Client: An arginine on a target helix meets two aspartates and two leucines of my minibinder. The target is an Mth938-like domain-containing protein from Alphaproteobacteria.

Target sequence: MELSNTDFGSQPPIDAYGEMGFRIDKKRVEGSMYLLPDVGMFPWGVTAIDQVTPDHFVEIAAAIESFDLLLIGTGASLQFPSKEVREHLINIPLHFEVMDTGAACRTYNVLLGEQRRVAAALIAVE

Starting binder: MWYDFPDDELDRRLLKEQIEKIKRKIKKLRKDPKNRAPVRSLVYILEILKLALAKLEEKIRAQ

The predicted pose of the binder on its target:
Amino acid sequence: MELSNTDFGSQPPIDAYGEMGFRIDKKRVEGSMYLLPDVGMFPWGVTAIDQVTPDHFVEIAAAIESFDLLLIGTGASLQFPSKEVREHLINIPLHFEVMDTGAACRTYNVLLGEQRRVAAALIAVE
Amino acid sequence: MWYDFPDDELDRRLLKEQIEKIKRKIKKLRKDPKNRAPVRSLVYILEILKLALAKLEEKIRAQ
């Protein structure tokens, strides 16, 4: 049974990634995920960046007041979201940067260490 | 399971790479005033990453 209330007074770093998942706060999370400061972590419902559509950002955008920057981890290598997605995010507006998933995890942890309000949306890797 | 061990030098290199990418995007987009909003966003992100890099470099020097 998992802790049902996640208070993000201290947002946990990402401890590990791979095997199609992540470890956060000593817990295994299967599949791609997104992380929102002071809200929680959630399944993202995609397995590759080319499956990502504007609709995959609805919940992230709804929490826009909770973060300053979204990091998008695109999988094993850097890939870019479609033009449609990039334009959608710009028009919200939502501040984002794109990198491979490993780099996104590392950058996320660095920004957390500075107590920066950072969100992440991460494609899981093997 | 992949363990992404702490590696301040790797983190420093990655931040520098992202900062340079953003600087190049700004330079390219700034040529067209239609890109005012995306340029403003990139400048905001750039400042976040530059502060993160500065703090990380201070941490490395203290080692």
């Amino acid at each position: 049974m998992e802790l049902s209330n996640t208070d993000f007074g201290s947002q946990p770093p990402i401890d590990a990634y791979g095997e199609m998942g992540f470890r956060i706060d000593k817990k295994r999370v299967e599949g791609s995920m997104y992380l929102l400061p002071d809200v929680g972590m959630f399944p993202w419902g995609v397995t590759a960046i080319d499956q990502v559509t504007p609709d995959h950002f609805v919940e992230i955008a709804a929490a826009i007041e909770s973060f300053d920057l979204l990091l998008i981890g695109t999988g094993a290598s850097l890939q870019f979201p479609s033009k449609e997605v990039r334009e959608h995010l710009i028009n919200i507006p939502l501040h984002f940067e794109v990198m491979d998933t490993g780099a996104a995890c590392r950058t996320y942890n660095v920004l957390l260490g500075e107590q920066r309000r950072v969100a992440a949306a991460l494609i899981a890797v093997e | 399971m992949w363990y992404d061990f702490p590696d301040d030098e790797l983190d420093r290199r990655l931040l520098k790479e992202q900062i340079e990418k953003i600087k190049r995007k700004i330079k390219k987009l700034r040529k067209d005033p239609k890109n005012r909003a995306p340029v403003r966003s990139l400048v905001y992100i750039l400042e976040i990453l530059k502060l993160a890099l500065a703090k990380l470099e201070e941490k490395i020097r203290a080692q």

Consultant: That is the target's R106. The structures here are models, and every effect on binding comes from a computed interface score rather than an experiment.

Client: What do P38->Y and L51->R do in the binder's second helix?

Consultant: They give a large predicted gain and are carried forward. Y38 keeps proline's contact with target I90 and also reaches target R86. L51 only grazes target E114 and R116, whereas R51 rests against E114, despite the like charge of R116 nearby. Binder K21 also gains a hydrogen bond to the backbone of target V98. Longer reach may help, but neither mutation can be credited alone.

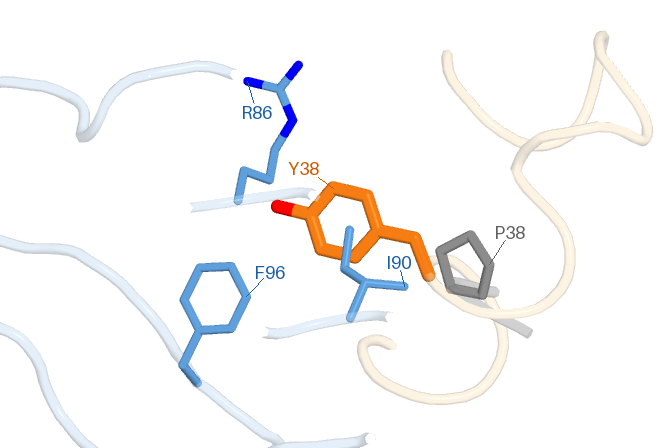
P38->Y is shown with the old side chain gray, the new one orange, and target R86, I90 and F96 blue. Dashes in these pictures mark polar contacts in a single prediction; a bond that most other predictions lack is treated as absent in the text.

Client: On that background, what about L14->P, L15->I and Y38->G?

Consultant: Predicted binding is much weaker. Position 14 loses target A103, I15 finds no steady partner, and G38 gives up target R86 and I90. Binder L10 and D11 also let go of target R106, perhaps because proline distorts the first helix.

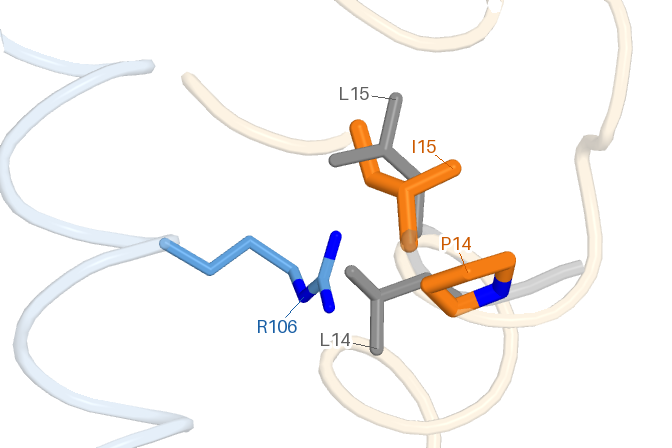
L14->P and L15->I appear near target R106, with the old binder laid onto the new pose.

Client: And L10->F, K21->H and A52->Q?

Consultant: This variant is far inferior by the score, and cannot be placed reliably. Beforehand, L10 touches target R106, K21 forms a salt bridge with target E97, and A52 has a backbone hydrogen bond to target E114. Which change does the damage is unclear.

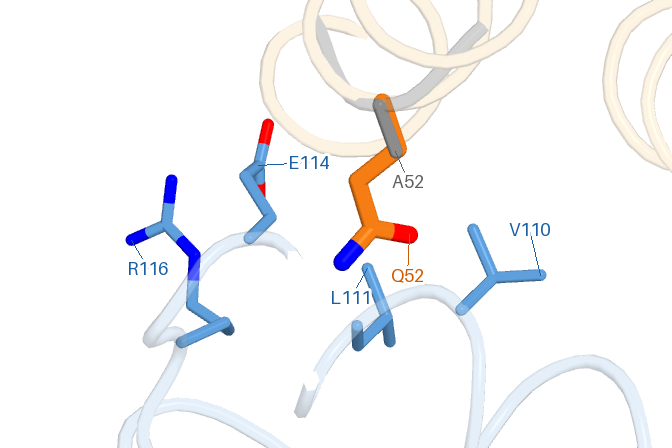
A52->Q is overlaid on the earlier pose beside target V110, L111, E114 and R116.

Client: How about L14->K, I45->H and R51->S?

Consultant: A large predicted loss, again without a trustworthy pose. In the best design so far, L14 meets target A103 and R106, I45 lies on target H95, F96 and E97, and R51 meets target E114. Making two hydrophobic contact residues polar could be costly.

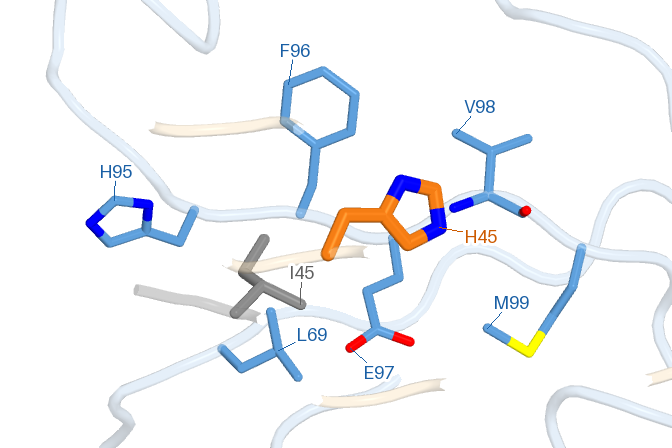
I45->H is shown among target L69, H95, F96, E97, V98 and M99.

Client: What happens with L10->Y and I45->Q?

Consultant: The pair is computed to be unfavorable. Tyrosine keeps leucine's contact with target R106. Q45 trades isoleucine's packing along target H95 to E97 for contact with target L69 and a hydrogen bond to the backbone of target F96, possibly a poor exchange.

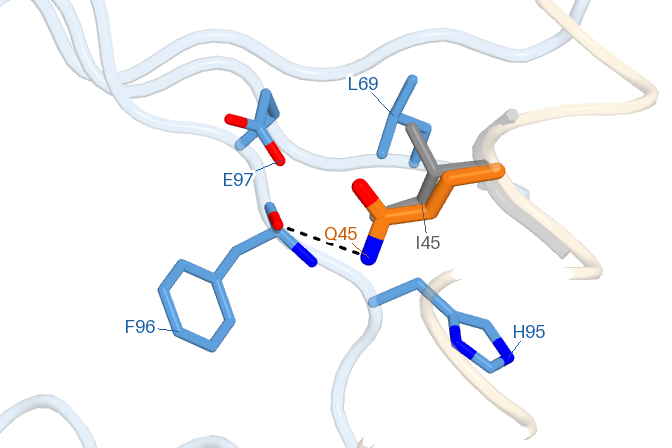
I45->Q appears with target L69, H95, F96 and E97.

Client: And I45->Q paired with R51->K?

Consultant: Predicted binding is weaker here too. Q45 makes the same trade, while K51 loses target E114 and stays near the positive target R116. Since both variants share glutamine, position 45 probably prefers isoleucine's nonpolar side chain, though neither isolates it.

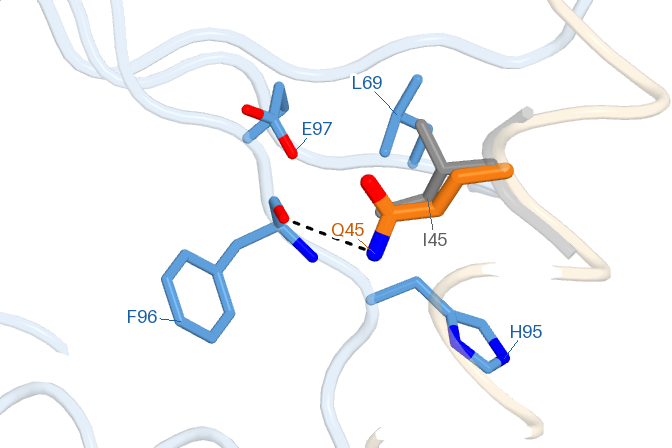
Target L69, H95, F96 and E97 surround I45->Q.

Client: Near the binder's N-terminus, what do Y3->V and F5->E do?

Consultant: The score is essentially unchanged. In the binder's strand, position 3 shifts its backbone pairing from target Y17 to D15. F5 lies against target I14, D15, Y17, C105 and R106, whereas E5 merely brushes R106. Valine's new packing against target I14 and D15 may compensate.

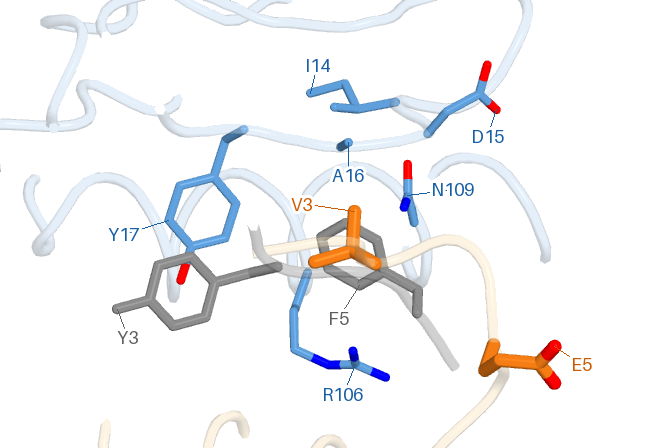
Y3->V and F5->E appear with target I14, D15, A16, Y17, R106 and N109, the old binder laid onto the new pose.

Client: What about M1->S, Y3->H and Y38->E?

Consultant: Predicted binding stays about level. Position 1 remains peripheral, and H3 loses the backbone pairing with target Y17. E38 keeps target I90 but not R86, while binder I45 picks up target L69. Neither tyrosine seems indispensable.

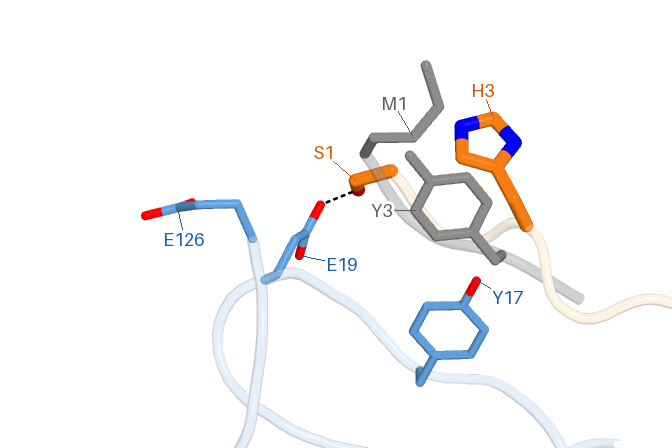
Y3->H and M1->S are shown with target Y17, E19 and E126.

Client: And L10->M with L14->P?

Consultant: They are predicted to destabilize the complex. Both positions still touch target R106, and P14 retains target A103, so the contacts don't explain it. Proline lacks the backbone hydrogen that a helix uses for bonding, making strain a plausible cause.

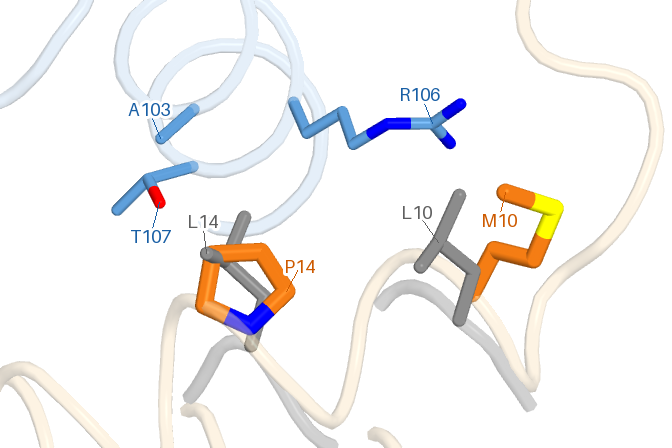
L14->P and L10->M appear beside target A103, R106 and T107.

Client: How do Y3->H, Q18->A and I48->V fare?

Consultant: They bring a large predicted loss. H3 keeps its hold on target Y17 this time. A18 scarcely reaches target M99, which glutamine lies against, and V48 exchanges target L69 for L111 while keeping R116. The two shortened helix residues are the likelier causes.

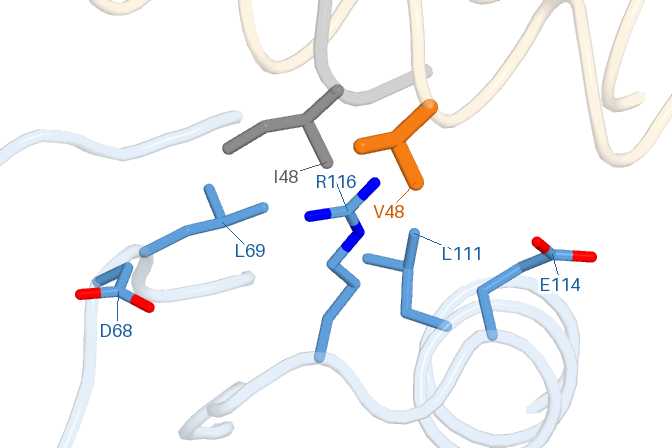
I48->V is shown with target D68, L69, L111, E114 and R116.

Client: What of Y3->F, L10->E and D11->S?

Consultant: That combination is computed to be strongly unfavorable. F3 preserves the contacts with target Y17, but neither E10 nor S11 has a steady partner. Target R106 thus loses both leucine packing and a salt bridge, target V110 loses the aspartate, and binder K21 no longer bonds to target V98. Uncovering the arginine may be the main cost.

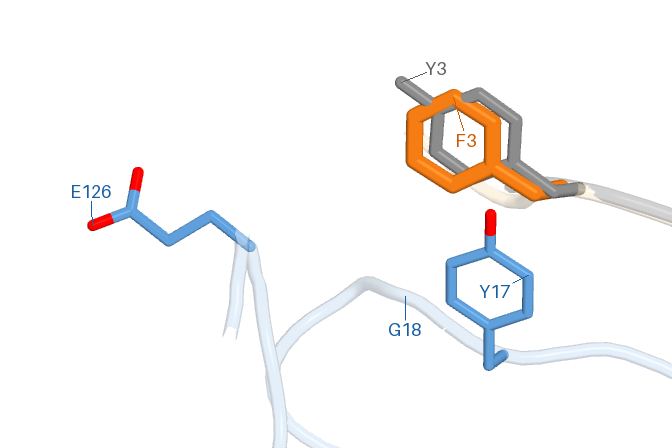
Y3->F appears with target Y17, G18 and E126.

Client: And F5->Y, K21->Y and Y44->R?

Consultant: Predicted binding is far weaker, with no dependable pose to inspect. The mutations alter the ring lying near target Y17, remove the lysine paired with target E97, and replace the ring resting on target D68 and H95. Their effects cannot be separated.

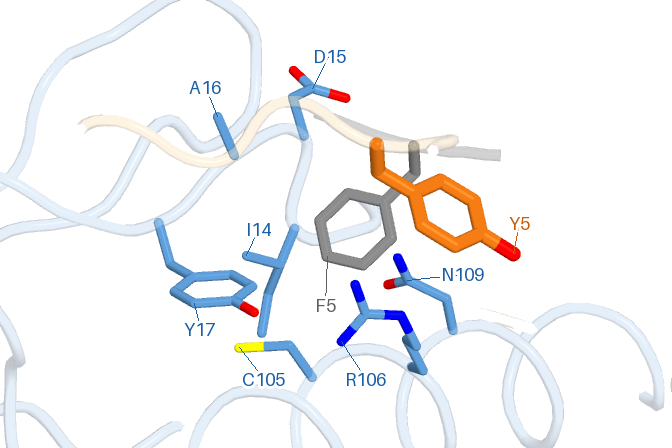
F5->Y is shown among target I14, D15, A16, Y17, C105, R106 and N109.

Client: What do P6->Q and K21->V do?

Consultant: By the score, the variant is far inferior. Position 6 loses only a glancing touch on target R106, but V21 loses both the salt bridge to target E97 and the hydrogen bond to target V98. The binder shifts, taking its L10 off target R106 and its Q18 off target M99. The long, charged lysine may help position the first helix.

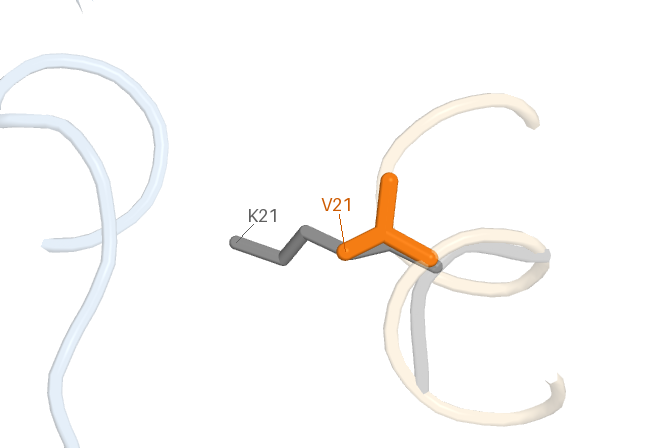
K21->V is shown with the old binder laid onto the new pose and no target residue near enough to draw.

Client: How about Y3->F, L14->D and Y44->F?

Consultant: They are computed to be roughly neutral. F3 still holds target Y17, and F44 target D68 and H95, so the hydroxyls appear unnecessary. D14 loses target A103 but stays against R106, whose opposite charge may offset the lost packing.

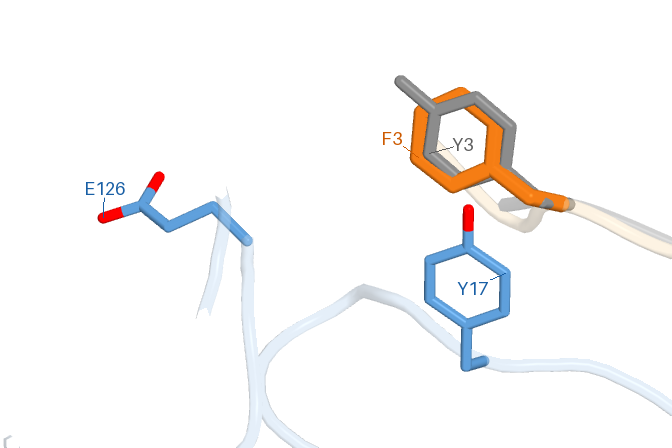
Y3->F appears beside target Y17 and E126.

Client: What happens with Y3->I, Y38->V and I45->W?

Consultant: They are predicted to destabilize the complex greatly, and the binder's placement becomes uncertain. In the best design so far, Y3 pairs with target Y17, Y38 rests on target R86 and I90, and I45 lies along target H95, F96 and E97. Tryptophan may be too bulky for isoleucine's place, but the other two mutations could also contribute.

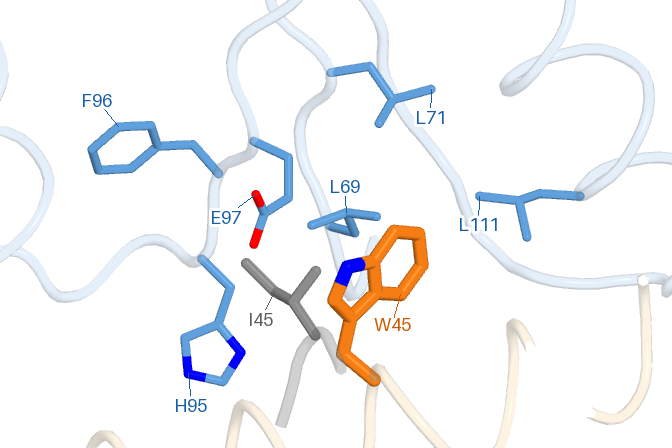
I45->W is shown among target L69, L71, H95, F96, E97 and L111.

Client: And F5->A, P6->F and D11->S?

Consultant: This variant is superior by the score and becomes the best design so far. A5 gives up most of the ring's packing but keeps target I14, and makes backbone hydrogen bonds with target D15 and N109. Where proline only grazes target R106, F6 lies against target P13 and N109. S11 loses the salt bridge to target R106, while binder D4 gains a backbone hydrogen bond to it. Moving the ring one position along may let the loop settle closer, though no mutation is isolated.

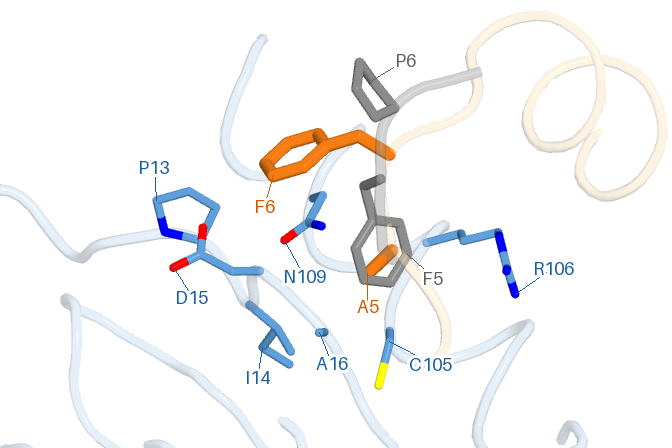
F5->A and P6->F are shown with target P13, I14, D15, A16, C105, R106 and N109.

Client: With those three carried forward, what do M1->S and Y3->H do?

Consultant: They make no appreciable predicted difference. Position 1 keeps its backbone hydrogen bond to target E19, and position 3 its pairing and packing with target Y17. Bonds made through the backbone can often survive a change of side chain.

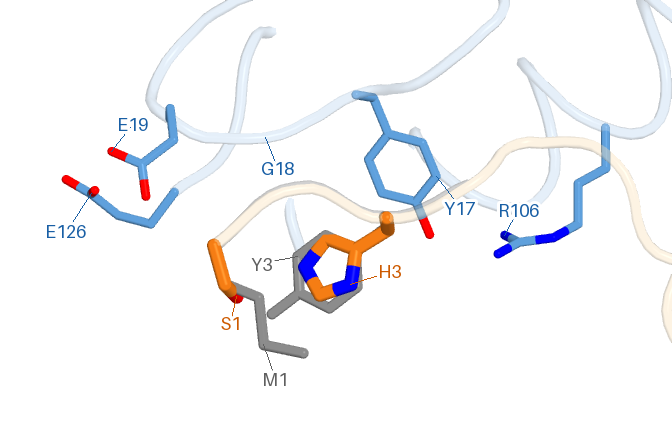
Y3->H and M1->S appear with target Y17, G18, E19, R106 and E126.

Client: Which design is best overall?

Consultant: The one carrying F5->A, P6->F, D11->S, P38->Y and L51->R. Its predicted binding is much stronger than the starting binder's, and its interface is modelled with confidence.

Final binder: MWYDAFDDELSRRLLKEQIEKIKRKIKKLRKDPKNRAYVRSLVYILEILKRALAKLEEKIRAQ

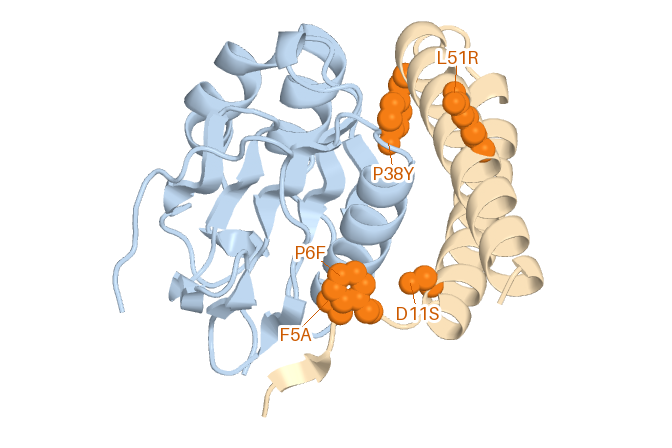
The final complex shows the target pale blue, the binder pale orange, and side chains that differ from the start as orange spheres.

Client: So what does this target want from a binder?

Consultant: The predictions favor a strand and loop that pair through the backbone with target D15 and Y17. Binder W2 spreads across the neighboring target strands, and a small residue at 5 followed by an aromatic at 6 suits the loop. Positions 1 and 3 are permissive.

In the first helix, they favor leucine at 10 against target R106, a side chain at 18 long enough to reach target M99, and lysines at 21 and 25 near target E97. Every variant replacing K21 is far inferior, although each has other mutations and K21 makes no steady contact in the final model. The salt bridge from binder D11 is dispensable, at least with the altered loop.

In the second helix, they favor isoleucines at 45 and 48, over target F96 and L69 respectively, an aromatic ring at 44 against target D68 and H95, and the Y38 and R51 pair, though glutamate appears tolerable at 38. They argue against proline at 14, polar or very bulky residues at 45, and shortening 18 and 48 together.